Biochemist: The target is an integration host factor-like helix-two turn-helix domain-containing protein from Actinomycetota.

Its sequence is: MAAVNQIPSTVPQTPERTQQQRMDALRRANDIRSERARLKELLRTGQSAIVDILADPPACVHTAKVLDLLLAVPKYGRVKANRALERCRISPARTVNGLTPRQRKELLDIVGG

The starting minibinder is: SEEEEFRAELKFPIELIKKAKKAGDPEIREEALKLLKNIAKDAEESGGVVSEDLLQIAADVLQ

The two are predicted to dock like this:
């Protein structure tokens, strides 16, 4: 916290190091979203099951909204997906990593049934 | 809180697009635009609440 590099410095950072850090951060963010999109396609085609993803989430979906994953599954439209989340008392903005153990278990029961 | 999270997600690529335009760094600009596009797609899938803001931001950055 005290080491946050937001304090103005009299010695400017070199352009090459700053640009490399920015590109690395952008590439990491895009890689996560690309892998997430690929996982959603596997859910859409039935090659991966939503219950398996929620039980052992890969890193690319840790910060994804649970609603977004549900909507990738063909049998879940917006109404059905929102109803499932409401039954578990899960906010539609809740991320996979934000699920409590109770919420995860209840959601797994609903989507697995 | 959901709106705050969307704005925080947008802040990073927008700042980098602005810096890349000023520095003439098309590789960073392209990667940041890709991230902005992916965030906009996710927002539309979640209900489209911030889609109009994202379109305006994209238009501003592309000029």

Structural biologist: All structures and binding changes here are computed by a model that assesses predicted interfaces, and none is measured.

Biochemist: What happens in the first round, with F6R and N38R in the binder?

Structural biologist: F6, in helix 1, grazes target K65, while N38, in helix 3, hydrogen-bonds to target N30 and lies against R33. Predicted affinity falls sharply. The variant cannot be placed reliably on the target. Added positive charge may suit this basic surface poorly, though neither replacement can be blamed alone.

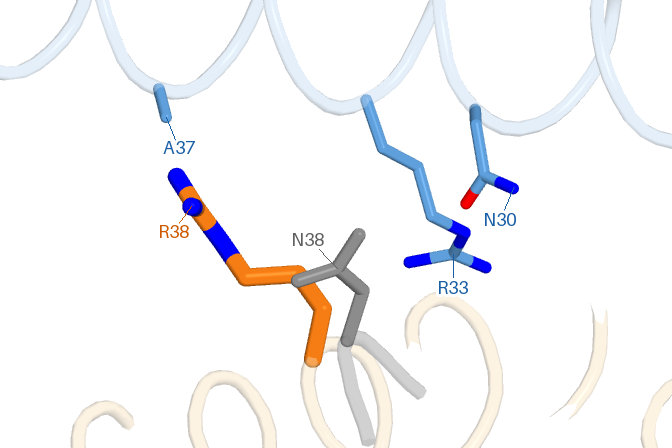
N38R is overlaid on the earlier pose, with the old side chain gray, the new one orange, and target N30, R33 and A37 blue. These views use one predicted model apiece and draw its polar contacts as dashes; a bond that most other predictions lack is treated as absent in the text.

Biochemist: What about E9F with A40K?

Structural biologist: E9, in helix 1, forms a salt bridge with target R33, and A40, in helix 3, has no consistent partner. The pair is expected to hurt badly, leaving no dependable binding geometry. Removing an acid and adding a base could both be unwelcome near the target's arginines.

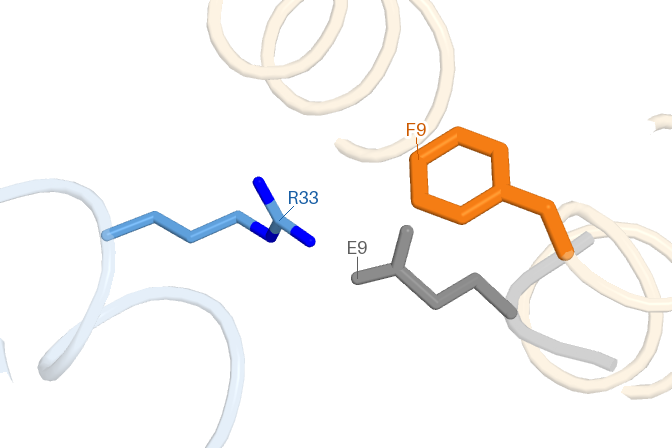
E9F is overlaid on the earlier pose beside target R33.

Biochemist: And E9I alone?

Structural biologist: This replaces only the glutamate paired with target R33. Predicted affinity falls steeply, and the binder's placement becomes uncertain. Isoleucine, like phenylalanine, cannot form a salt bridge, suggesting that the starting arrangement needs the acid.

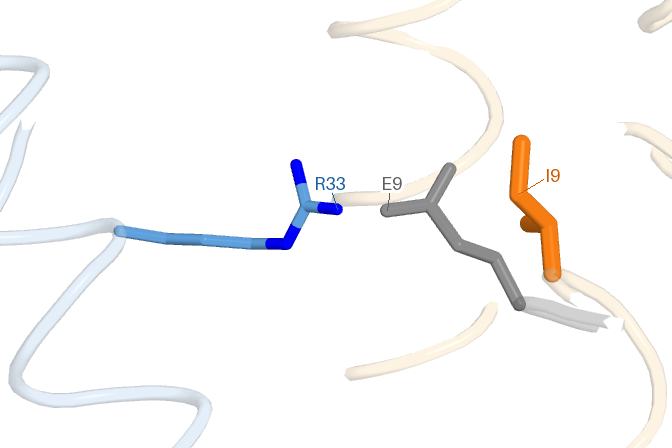
E9I appears on the earlier pose near target R33.

Biochemist: How does K34S fare?

Structural biologist: K34, in helix 3, rests against target N30. The replacement is expected to hurt greatly, and no convincing complex emerges. Serine has less reach than lysine and favors helices less, either of which might matter.

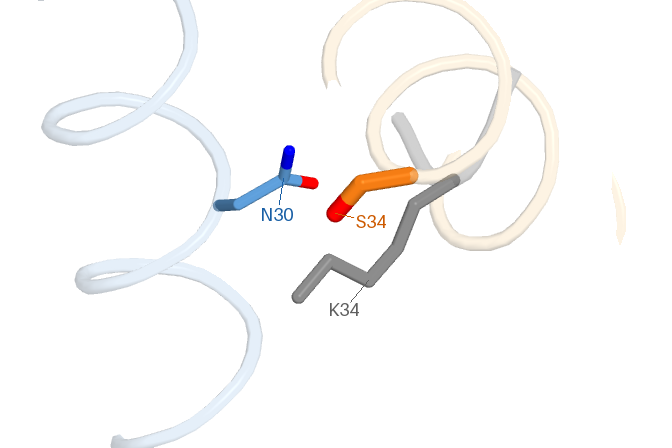
K34S is superimposed on the earlier pose beside target N30.

Biochemist: What do L35R and S46T do together?

Structural biologist: Both lie in helix 3. L35 nestles against target A29 and N30, with a backbone hydrogen bond to the latter, and S46 hydrogen-bonds to target D68. There is a large fall in predicted affinity, with no trustworthy pose. Putting a charge in the leucine's packed position is a plausible cause, but this round doesn't separate the two.

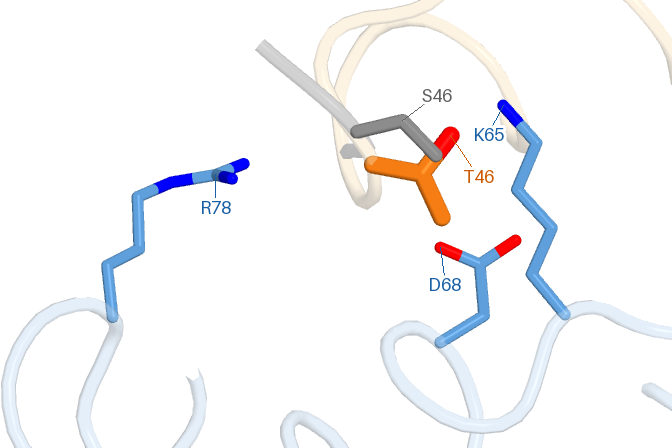
S46T is set on the earlier pose with target K65, D68 and R78.

Biochemist: What about E27S and A32G?

Structural biologist: In helix 3, E27 touches target M23 and forms a salt bridge with R27, while A32 meets target L26. Predicted affinity drops heavily, and the binding mode is unresolved. Serine gives up the charge, and glycine may loosen both the packing and the helix.

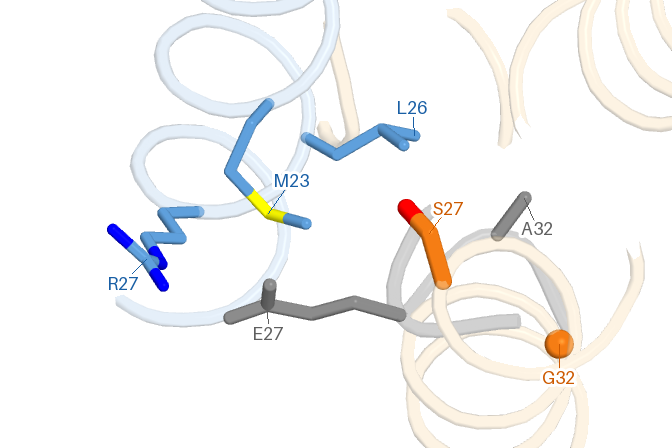
E27S and A32G are overlaid on the earlier pose near target M23, L26 and R27.

Biochemist: And E27W?

Structural biologist: Replacing that same partner of target M23 and R27 is expected to hurt severely. No reliable pose results. Neither tryptophan nor serine is acidic, so glutamate's charge may be what counts here.

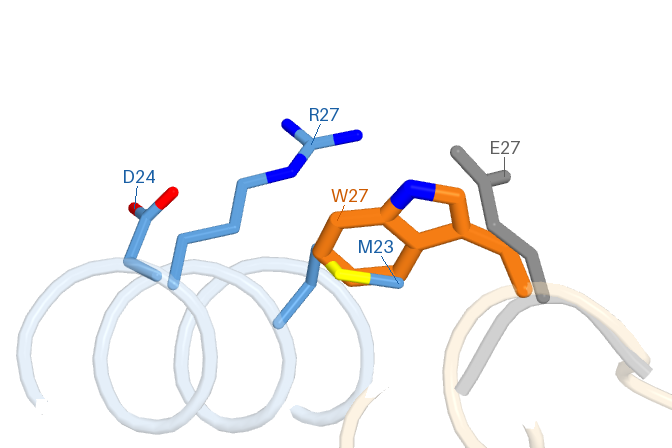
E27W is drawn on the earlier pose with target M23, D24 and R27.

Biochemist: What does N38S do?

Structural biologist: Still in the starting design, it shortens the asparagine that meets target N30 and R33. Predicted affinity rises strongly, making this the working design. S38 hydrogen-bonds to target R33 through both side-chain and backbone interactions. The binder shifts, its E2 gaining a salt bridge to target R78 as its S46 loses the bond to target D68. The small hydroxyl probably allows a different fit around the arginine.

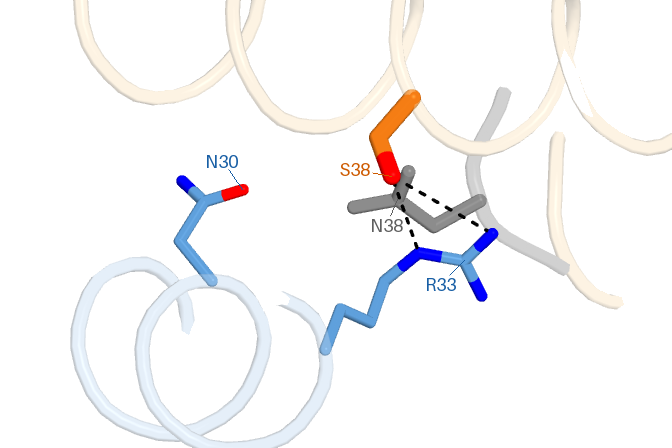
N38S is shown with target N30 and R33.

Biochemist: How does E9L fare on that background?

Structural biologist: E9 still pairs with target R33. Leucine is expected to hurt substantially, and the complex becomes ill-defined. As with the other hydrophobic replacements here, losing the charge is the likely problem.

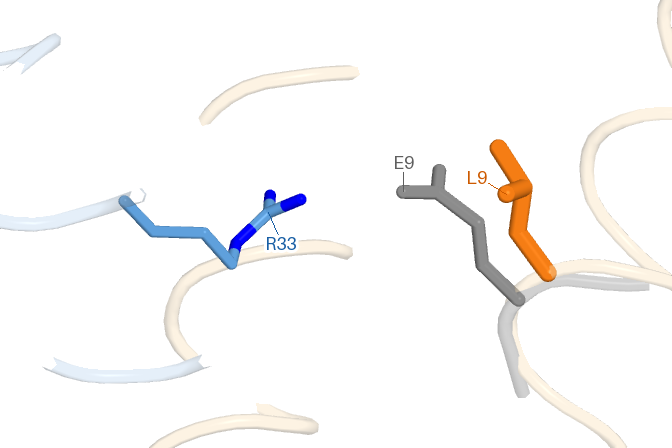
E9L is placed on the earlier pose beside target R33.

Biochemist: What about L16H with A32M?

Structural biologist: L16, in helix 2, contacts target R22 and L26, and binder A32 also meets that leucine. Predicted affinity falls a long way, with no credible placement. A more polar histidine and a bulkier methionine may disrupt the close fit around target L26.

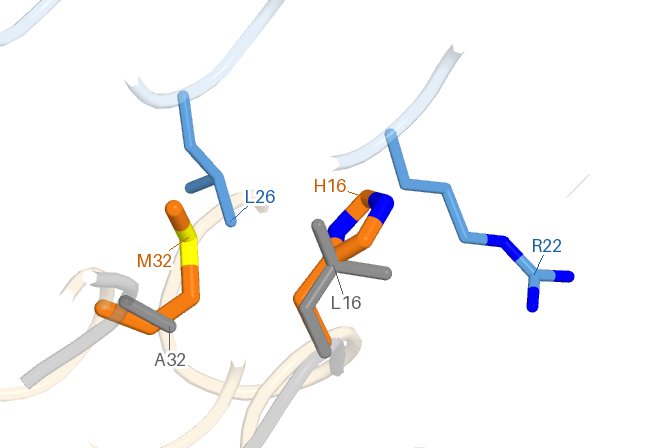
A32M and L16H are overlaid on the earlier pose near target R22 and L26.

Biochemist: And S51Q?

Structural biologist: S51 lies in the loop before helix 4, without a lasting target contact. The replacement is expected to hurt. Glutamine finds no partner either, and binder S38 loses its backbone hydrogen bond to target R33, so the effect seems indirect.

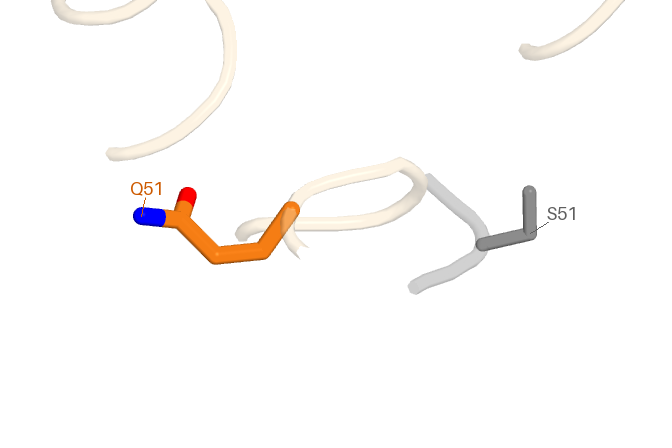
S51Q is shown with the old binder laid onto the new pose and no target residue close enough to draw.

Biochemist: What happens with K34L?

Structural biologist: K34 still leans on target N30. Predicted affinity falls markedly. Leucine only brushes that asparagine, the pose moves, and binder E2 loses its salt bridge to target R78. Since leucine is a good helix former, this and K34S suggest that lysine's length or charge matters.

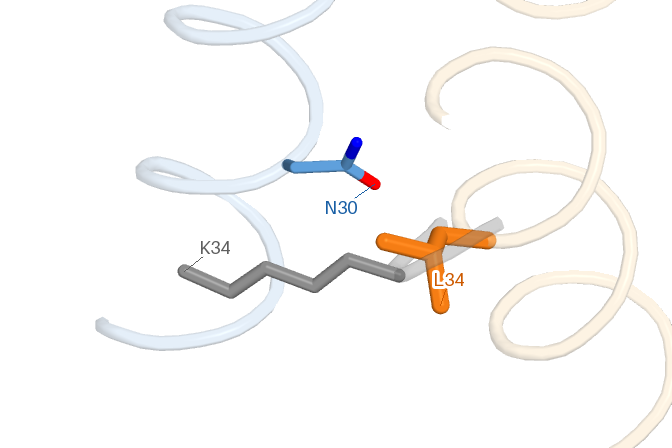
K34L is shown beside target N30.

Biochemist: What about I14D together with S38N?

Structural biologist: I14, in helix 2, has no regular target contact, and S38 hydrogen-bonds to target R33. The pair is expected to help greatly and becomes the working design. The restored N38 lies against target R33, and the binder repositions. Its I28 now meets target R22, its V49 meets target L67, and its G47 makes a backbone hydrogen bond to target R78. Salt bridges from binder E2, E5 and E9 to target R78, K65 and R33 disappear.

Only I14D now differs from the start, so it accounts for the gain over that design. D14 has no steady partner on the target, and the contacts don't reveal how it acts.

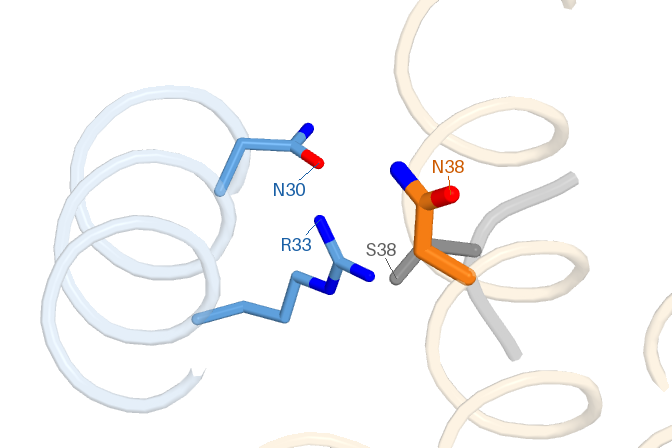
S38N is shown with target N30 and R33.

Biochemist: How do I57Y and A58G fare?

Structural biologist: In helix 4, I57 sits against target A25 and A29, and A58 skims target L26. Predicted affinity falls sharply. Tyrosine keeps only the contact with A29, while glycine still skims L26. Binder E31 loses its backbone hydrogen bond to target N30, and binder L54 parts from target R36. The ring may be too large, or glycine may weaken the helix.

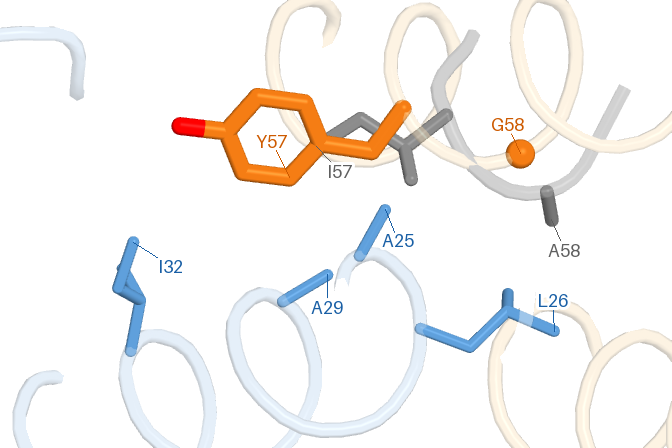
I57Y and A58G are shown with target A25, L26, A29 and I32.

Biochemist: And A32V with V49Y?

Structural biologist: A32 contacts target L26, and V49, in the loop, lies against target K65, L67 and D68. Together the replacements are expected to hurt. V32 keeps its contact, but Y49 misses target L67. Binder D42 gains packing with target R33, yet binder E31 loses contact with target R27 and its backbone bond to N30, and binder V50 loses its backbone bond to target K65. The extra bulk may unseat these neighbors.

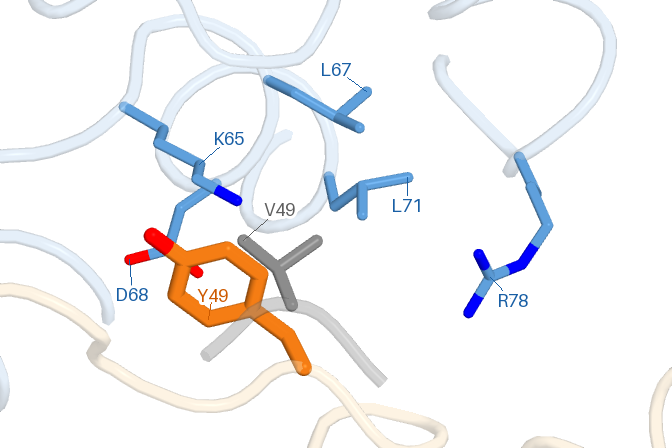
V49Y is shown among target K65, L67, D68, L71 and R78.

Biochemist: What does D25Y do?

Structural biologist: D25, in the loop before helix 3, touches and hydrogen-bonds to target Q19. Predicted affinity drops steeply. Tyrosine makes no stable contact and the pose changes, suggesting that the short aspartate anchors this end of the interface.

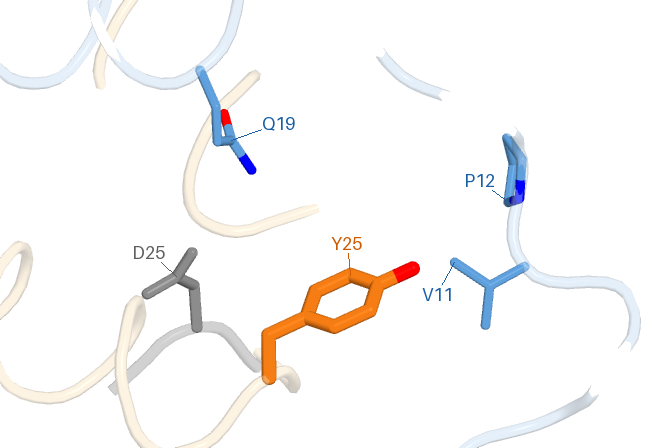
D25Y is shown with target V11, P12 and Q19.

Biochemist: What about V49A and L54I?

Structural biologist: V49 covers target K65, L67 and D68, while L54, in helix 4, fits among target A29, I32, R33 and R36. Predicted affinity falls. Isoleucine retains those partners, whereas alanine holds none. Target N30 gains a hydrogen bond from binder N38 but loses its bonds to binder E31 and its contact with binder K34. The lost valine packing looks the likelier cause, though it isn't isolated.

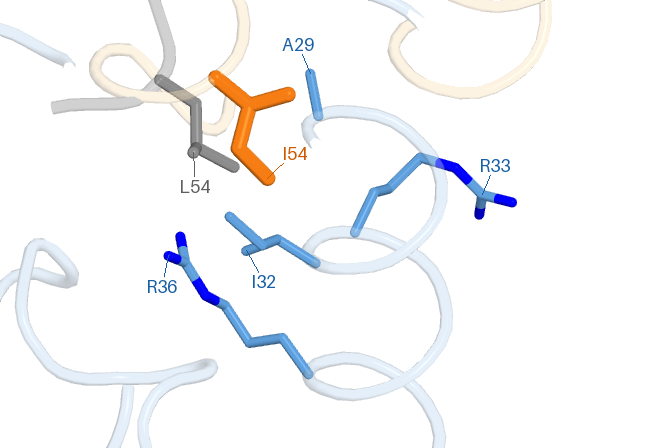
L54I is shown among target A29, I32, R33 and R36.

Biochemist: And I28W with K34S?

Structural biologist: I28, in helix 3, is tucked against target R22, M23 and L26, and K34 meets target N30. The combination is expected to hurt badly, leaving the pose undetermined. Tryptophan may crowd its site, but K34S alone is already unfavorable in the starting design.

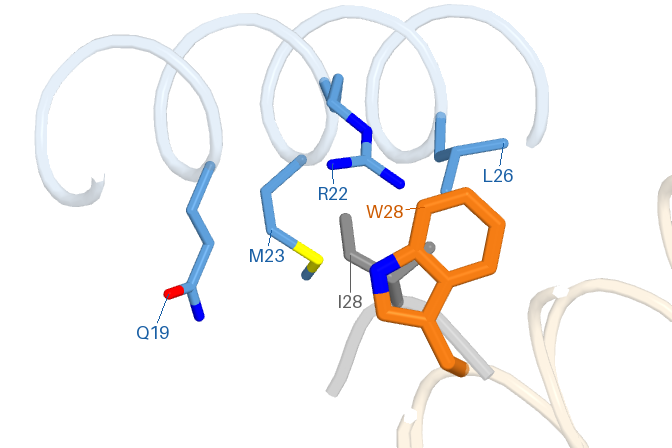
I28W is overlaid on the earlier pose near target Q19, R22, M23 and L26.

Biochemist: What happens with S46T and S51Q?

Structural biologist: In the working design, S46 lightly touches target D68 and L71, and S51 grazes target R36 and D68. Predicted affinity rises, and both replacements are kept. T46 makes a backbone hydrogen bond to target R78, Q51 hydrogen-bonds to target R36, and binder L35 gains a backbone bond to target N30. S51Q alone is unfavorable on the earlier background, so glutamine's longer reach may be useful only in the shifted pose or alongside threonine.

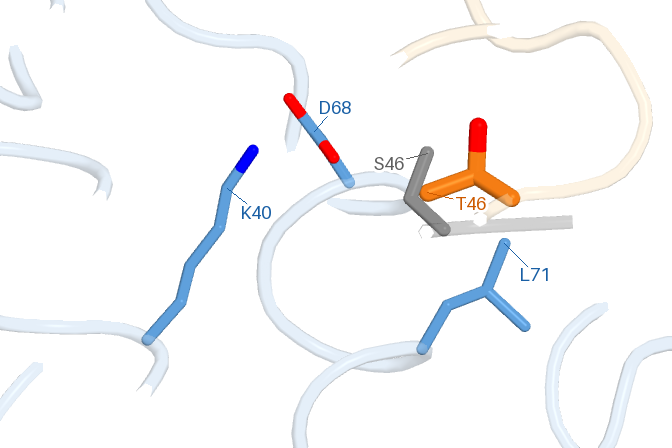
S46T is shown with target K40, D68 and L71.

Biochemist: Which design comes out best overall?

Structural biologist: This one, carrying I14D, S46T and S51Q, with position 38 back to asparagine. Its predicted affinity is far above that of the start, and its interface is modelled with confidence.

Its sequence is: SEEEEFRAELKFPDELIKKAKKAGDPEIREEALKLLKNIAKDAEETGGVVQEDLLQIAADVLQ

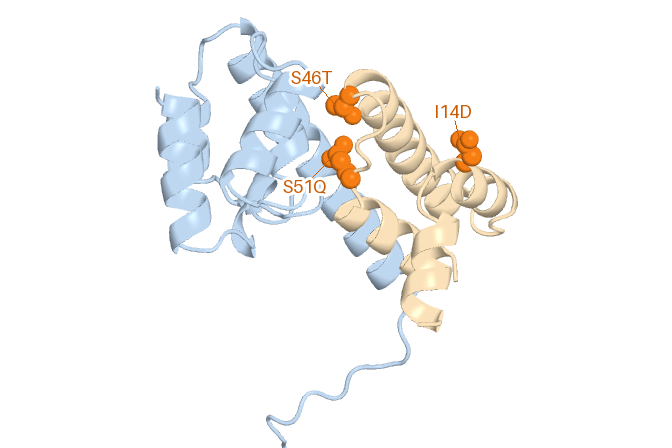
The final complex has the target in pale blue and the binder in pale orange, with the side chains changed by I14D, S46T and S51Q as orange spheres.

Biochemist: So what does this target want from a binder?

Structural biologist: The predictions favor compact nonpolar side chains along the target helix from R22 to R36. Binder I28, A32 and L35 supply them from helix 3, and L54, I57 and V61 from helix 4. Polar partners surround that strip: binder D25 for target Q19, binder E31 and K34 for target N30, and binder Q51 for target R36. The binder's acids D42, E52 and D53 pair with target R33, K65 and R36, respectively.

Around the loop, the predictions favor valine at binder position 49 against target L67 and D68, with backbone hydrogen bonds from binder T46 and G47 to target R78 and from binder V50 to target K65. They also favor keeping glutamate at binder position 27 and having aspartate at 14, although the latter makes no steady contact.

They argue against replacing binder D25 or K34, and against hydrophobic residues at position 9, at least while it pairs with target R33. Added positive charge, extra bulk at snug sites and glycine in helices also look unfavorable, though that evidence comes from paired replacements.